User: The target is PaREP6 from Thermoprotei: MELLEEWRKADEEARRIRRESADWNFIEKQPELIKTALKLLVETGDLKMISKLFDIPLSELNDLRLKAKILLVLS

The starting nanobody, numbered sequentially along its chain, is: DVQLQASGGGSVQAGGSLRLSCVASQNISDLNVMGWYRQVPGSQRERVALIHGEIIYYAGSVEGRFTISRDNAKNSIYLQMNNLKPEDSAVYYCRAFVGGDYWGQGTQVTVSS

All structures and binding effects discussed here are computational predictions, with no experimental measurements behind them.

In the first trial, what does p.Tyr57Arg/p.Phe97His do to the nanobody?

Model: Predicted binding is greatly reduced. In the starting design, CDR2's Tyr57 rests against target Leu33, Thr36 and Phe54, while CDR3's Phe97 lies against target Met49, Lys52 and Leu53. The variant cannot be placed reliably on the target. Both new side chains are more polar and plausibly suit these largely greasy surfaces poorly, though their effects cannot be separated. The starting design remains the template.

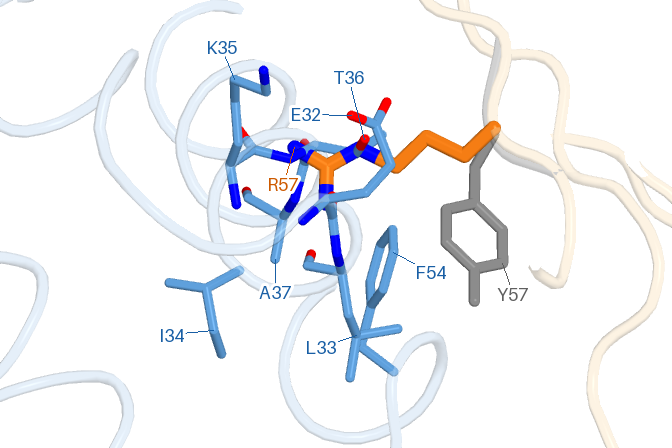
The p.Tyr57Arg variant overlaid on the earlier pose, with the old side chain gray, the new one orange, and target residues including Leu33, Thr36 and Phe54 blue. Throughout, dashed lines are the polar contacts of just the one model drawn; the text counts only contacts that most of the models share.

User: What about p.Glu54Asp/p.Phe97Met?

Model: This pair comes out ahead in the prediction and becomes the template. Binder position 54, in CDR2, has no lasting target contact with either acid. Met97 keeps the contacts with target Met49 and Leu53 but gives up Lys52. A flexible hydrophobic chain may fit there better than a rigid ring, but neither substitution is tested alone.

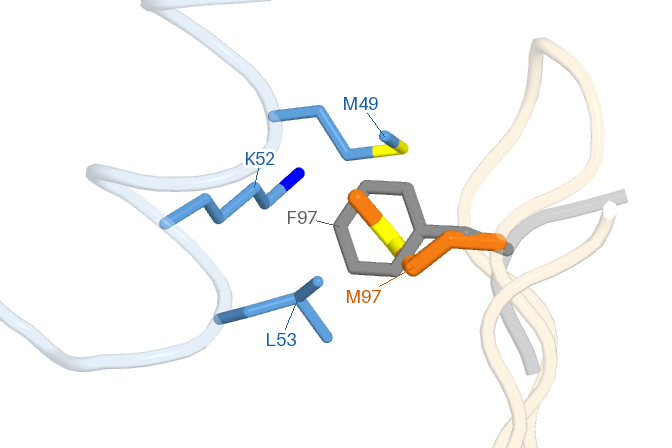
The p.Phe97Met substitution beside target Met49, Lys52 and Leu53.

User: How does p.Val98Ile, in CDR3, fare?

Model: Predicted affinity increases, so Ile98 is carried forward. Neither valine nor the slightly larger isoleucine touches the target consistently, so the contacts do not explain the gain.

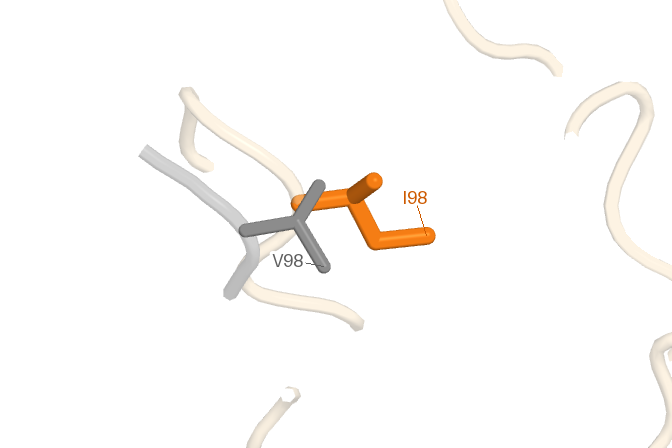
The p.Val98Ile substitution, with no target residue near enough to draw.

User: And p.Leu50Lys/p.Tyr57Arg, both in CDR2?

Model: The modelled interface deteriorates sharply. The template's Leu50 sits against target Leu53 and Phe54, and its Tyr57 also meets that phenylalanine. With positive charges at both positions, no dependable binding arrangement emerges. Burying charge against hydrophobic side chains is costly, which is a likely cause. The template stays.

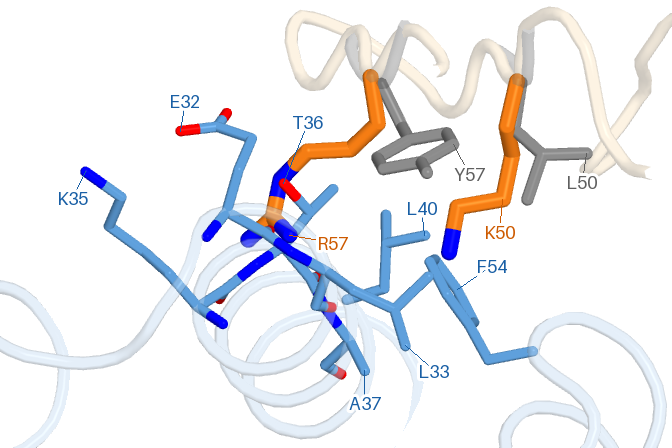
The p.Leu50Lys/p.Tyr57Arg variant superimposed on the earlier pose, near target Leu33, Thr36, Leu40 and Phe54.

User: What happens with p.Ile55Met/p.Tyr57Phe?

Model: It falls far behind the template in the prediction and is not kept. In CDR2, Met55 reaches the same target residues as isoleucine does: Lys39, Leu40 and Glu43. Phe57, lacking tyrosine's hydroxyl, holds on to target Thr36 but loses Leu33 and Phe54. The visible loss is at binder position 57, but either substitution could cause it.

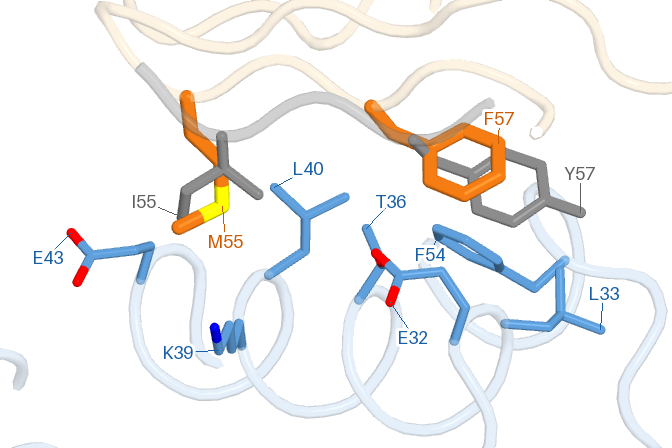
The p.Ile55Met/p.Tyr57Phe substitutions with target Leu33, Thr36, Lys39, Leu40, Glu43 and Phe54.

User: What does p.Gly53Ser do?

Model: Predicted binding is essentially unchanged. This CDR2 position has no persistent contact with the target as glycine or serine, and there appears to be room for a small polar side chain. The template keeps its glycine.

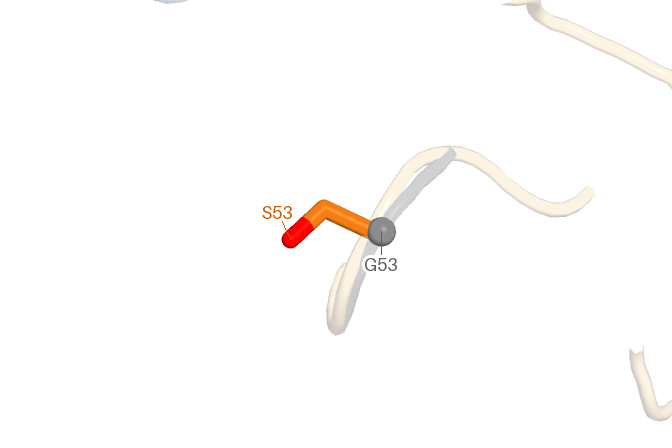
The p.Gly53Ser substitution, with no target residue within drawing range.

User: How about p.Leu50Asp/p.Met97Leu?

Model: That is predicted to impair binding severely, and the template stands. Binder Leu50 and Met97 normally share target Leu53, with the former also touching Phe54 and the latter Met49. The variant has no trustworthy pose. A short, charged aspartate on a hydrophobic surface is the natural suspect, although Leu97 may contribute.

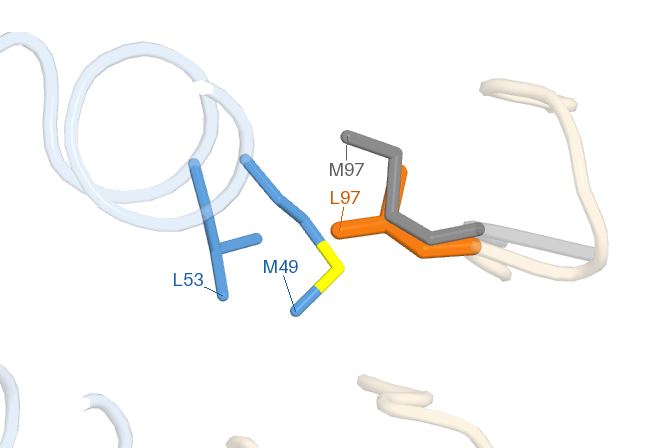
The p.Met97Leu substitution with target Met49 and Leu53.

User: What is the result of p.Val33Ile/p.Met97Leu?

Model: Predicted affinity decreases, so neither is adopted. In CDR1, Val33 touches target Met49 and Leu53, whereas Ile33 touches only Leu53. Leu97 retains methionine's partners. Elsewhere, the nanobody's framework Tyr37 loses its hydrogen bond to the backbone of target Leu53, its Arg95 loses contact with that leucine, and its Tyr57 parts from target Phe54. Extra bulk or branching may shift the fit, even though both substitutions are hydrophobic.

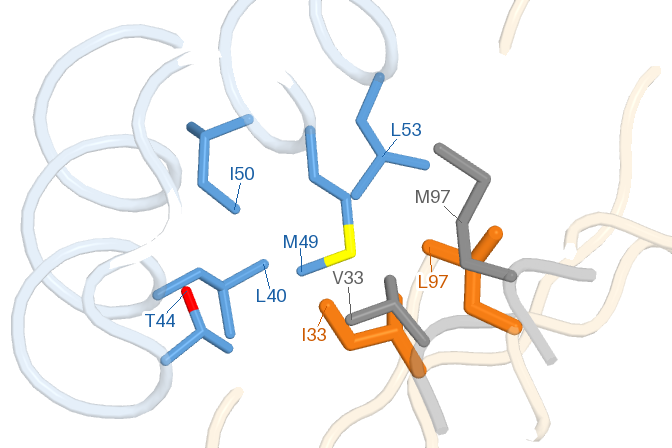
The p.Val33Ile/p.Met97Leu substitutions near target Met49, Ile50 and Leu53.

User: What comes of p.His52Arg/p.Gly53Ser?

Model: The modelled interface improves, and both substitutions enter the template. In CDR2, His52 lies against target Leu40, Glu43 and Thr44. Arg52 gives up Thr44, keeps the others and forms a salt bridge with Glu43, despite coming near the like charge of target Arg15. Ser53 still has no stable contact and makes no appreciable difference alone, so the arginine and its salt bridge probably supply the gain.

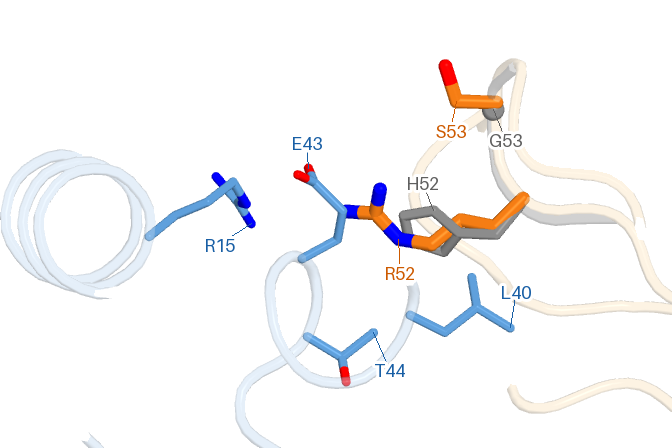
The p.His52Arg/p.Gly53Ser substitutions with target Arg15, Leu40, Glu43 and Thr44.

User: And if the next trial is p.Arg52Glu/p.Ile55Gln?

Model: Predicted binding drops steeply, leaving the template as it is. The variant finds no convincing placement. In the template's pose, Glu52 would replace the salt bridge to target Glu43 with repulsion, and Gln55 would put a polar amide where isoleucine covers target Leu40 between Lys39 and Glu43. Either could be damaging.

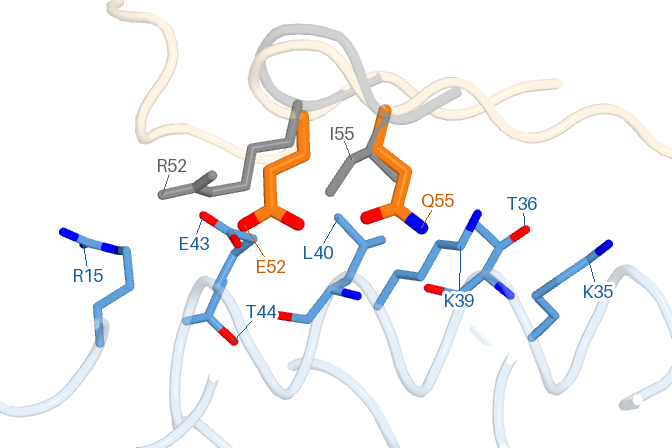
The p.Arg52Glu/p.Ile55Gln variant laid over the earlier pose, with target Arg15, Lys39, Leu40 and Glu43.

User: How does CDR3 respond to p.Arg95Tyr/p.Met97Trp?

Model: The pair comes out far behind in the prediction and is dropped. In the current template, Arg95 hydrogen-bonds to the backbone of target Lys52 and touches Leu53, while Met97 meets target Met49, Lys52 and Leu53. Tyr95 keeps Leu53 but loses the hydrogen bond, and Trp97 loses Leu53.

Binder Tyr37 and Leu50 also lose their hold on that leucine, and binder Arg52 trades its packing against target Glu43 for Thr44. The bulky rings may be pushing the surfaces out of register.

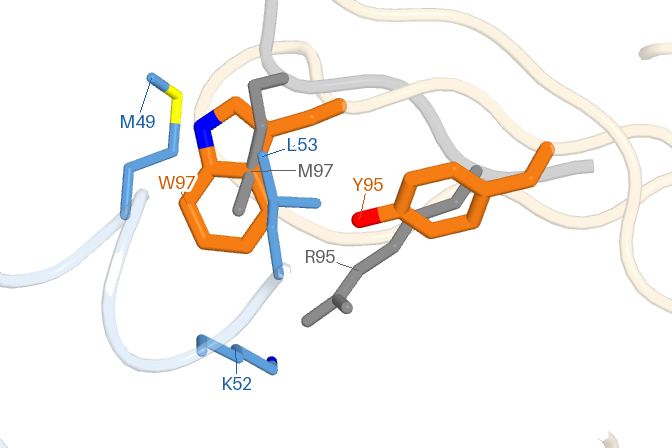
The p.Arg95Tyr/p.Met97Trp substitutions beside target Met49, Lys52 and Leu53.

User: What about p.Arg95Leu alone?

Model: Predicted binding is reduced, so the arginine stays. Leu95 cannot make the side-chain hydrogen bond to the backbone of target Lys52, and it only grazes Leu53. Arginine's reach and polar tip both seem useful here, and a hydrophobic neighbor is not enough to make leucine a good replacement.

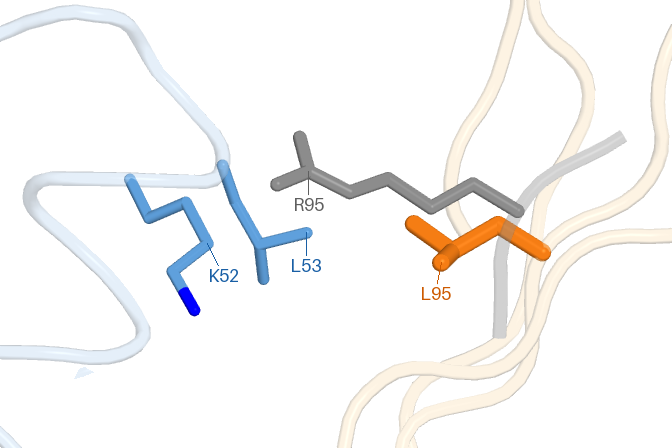
The p.Arg95Leu substitution next to target Lys52 and Leu53.

User: What does p.Ile55Arg/p.Ile56Tyr do in CDR2?

Model: It is predicted to impair binding greatly and is not retained. The nanobody adopts a different pose. In place of isoleucine's contacts with target Lys39, Leu40 and Glu43, Arg55 lies against target Trp7, forms a salt bridge with Asp11, hydrogen-bonds to the Thr44 backbone and approaches the like-charged Arg18. Binder Ile56 only brushes target Thr36, and Tyr56 only brushes target Trp7 and Leu74. The new polar contacts apparently do not make up for leaving the original fit.

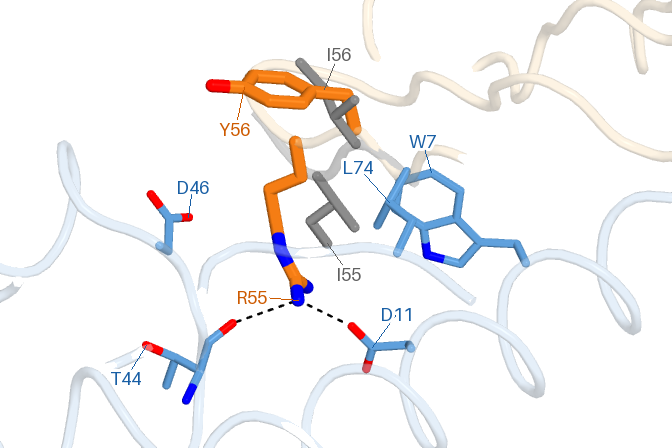
The p.Ile55Arg/p.Ile56Tyr substitutions, with the old binder overlaid on the new pose near target Trp7, Asp11, Thr44 and Leu74.

User: How does p.Tyr57Phe do by itself?

Model: Predicted affinity stays about level, and the template keeps tyrosine. Here Tyr57 touches target Glu32, Leu33, Thr36 and Phe54, and phenylalanine retains all but Glu32. The hydroxyl therefore seems dispensable. This also casts suspicion on Met55, or the combination, in the earlier p.Ile55Met/p.Tyr57Phe trial, although the template has since changed.

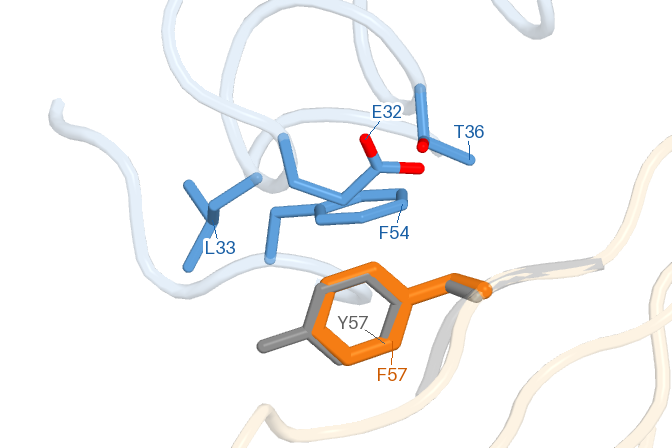
The p.Tyr57Phe substitution with target Glu32, Leu33, Thr36 and Phe54.

User: And p.Tyr57Asn at the same position?

Model: The modelled interface deteriorates greatly, so Tyr57 remains. The small, polar asparagine still touches target Thr36 and Phe54 but no longer reaches Glu32 or Leu33. The nanobody's framework Arg47 also loses its hydrogen bonds to the backbone of target Leu53 and Phe54, and its salt bridge with target Asp55. The ring may help seat the nanobody so that these other interactions can form.

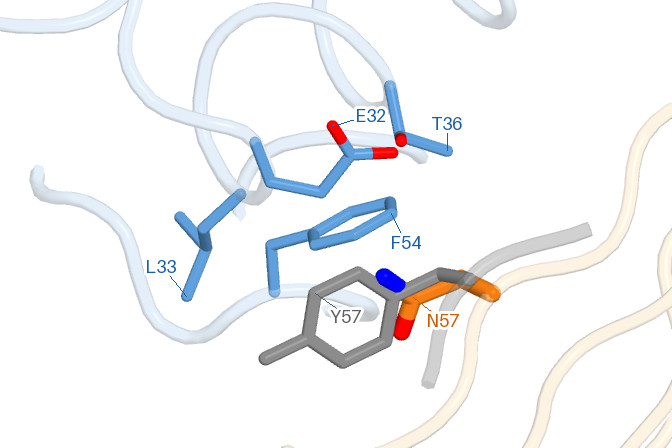
The p.Tyr57Asn substitution near target Glu32, Leu33, Thr36 and Phe54.

User: What is the effect of p.Ile55Leu?

Model: It comes out behind in the prediction, and isoleucine is retained. Leu55 keeps target Lys39 and Leu40 but loses Glu43. These side chains have the same size and similar hydrophobicity, so isoleucine's branch close to the backbone probably fits this helix face better.

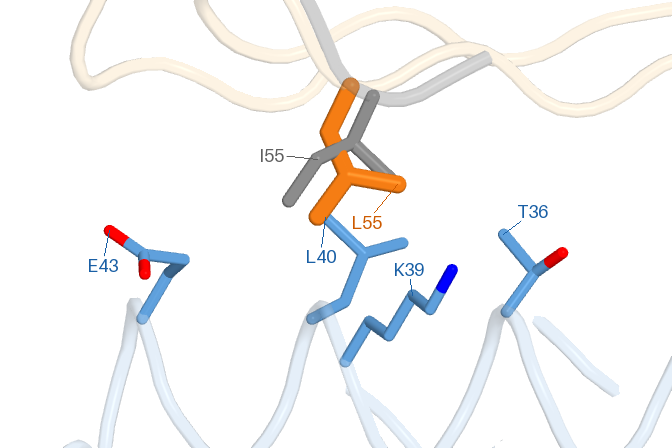
The p.Ile55Leu substitution with target Thr36, Lys39, Leu40 and Glu43.

User: What happens with p.Arg52Met/p.Tyr57Leu?

Model: Predicted affinity decreases substantially, and the template is kept. Met52 lies against target Leu40, Glu43 and Thr44. It avoids the repulsion from target Arg15 but cannot form the Glu43 salt bridge. Leu57 touches the same target residues as tyrosine, though without a flat ring.

Meanwhile, binder Arg95 loses its hydrogen bond to the backbone of target Lys52 and sits near that lysine's positive charge, while binder Asp101 gains a salt bridge to it. Losing the arginine, the ring or both could account for the result.

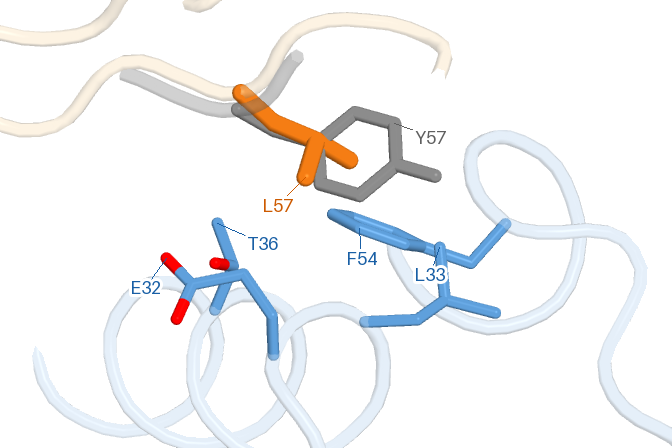
The p.Tyr57Leu substitution with target Glu32, Leu33, Thr36 and Phe54.

User: Which design is best overall, and what does this target want from a binder?

Model: The best carries p.His52Arg/p.Gly53Ser/p.Glu54Asp/p.Phe97Met/p.Val98Ile. Its predicted binding is greatly improved over the start, and its interface is modelled with confidence.

Its sequence is: DVQLQASGGGSVQAGGSLRLSCVASQNISDLNVMGWYRQVPGSQRERVALIRSDIIYYAGSVEGRFTISRDNAKNSIYLQMNNLKPEDSAVYYCRAMIGGDYWGQGTQVTVSS

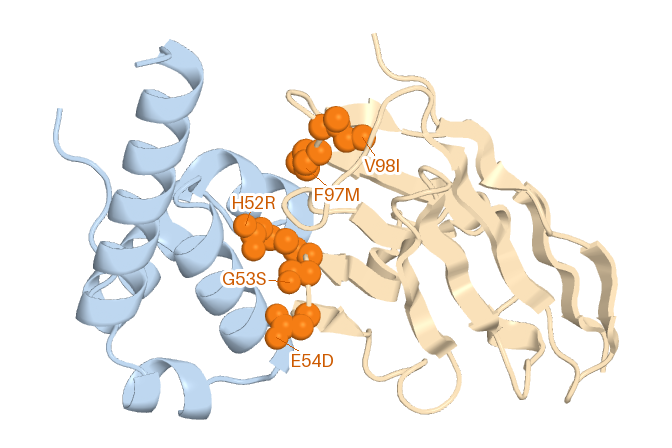
The whole final complex, with the target pale blue, the binder pale orange, and side chains that differ from the start as orange spheres.

The predictions favor close hydrophobic cover of target Met49, Leu53 and Phe54, supplied by binder Val33, Leu50 and Met97. Around that patch, they favor polar side chains that reach the target's backbone: binder Tyr37 to Leu53, Arg95 to Lys52, and Arg47 to Leu53 and Phe54, with a salt bridge to target Asp55. Tyr37 and Arg47 are never substituted, so their value is inferred from contacts.

Along the helix running from target Glu32 to Thr44, the predictions favor an aromatic ring at binder position 57, isoleucine at 55, and arginine at 52 to pair with target Glu43. Ile98 also helps predicted binding, for reasons the contacts do not reveal.

The substitutions to avoid, on these predictions, are a small polar residue at binder position 57 and leucine at 55 or 95. Charges at binder positions 50, 55 or 57, an acid at 52, and bulky rings at 95 and 97 together also look unfavorable, though that evidence comes only from paired substitutions.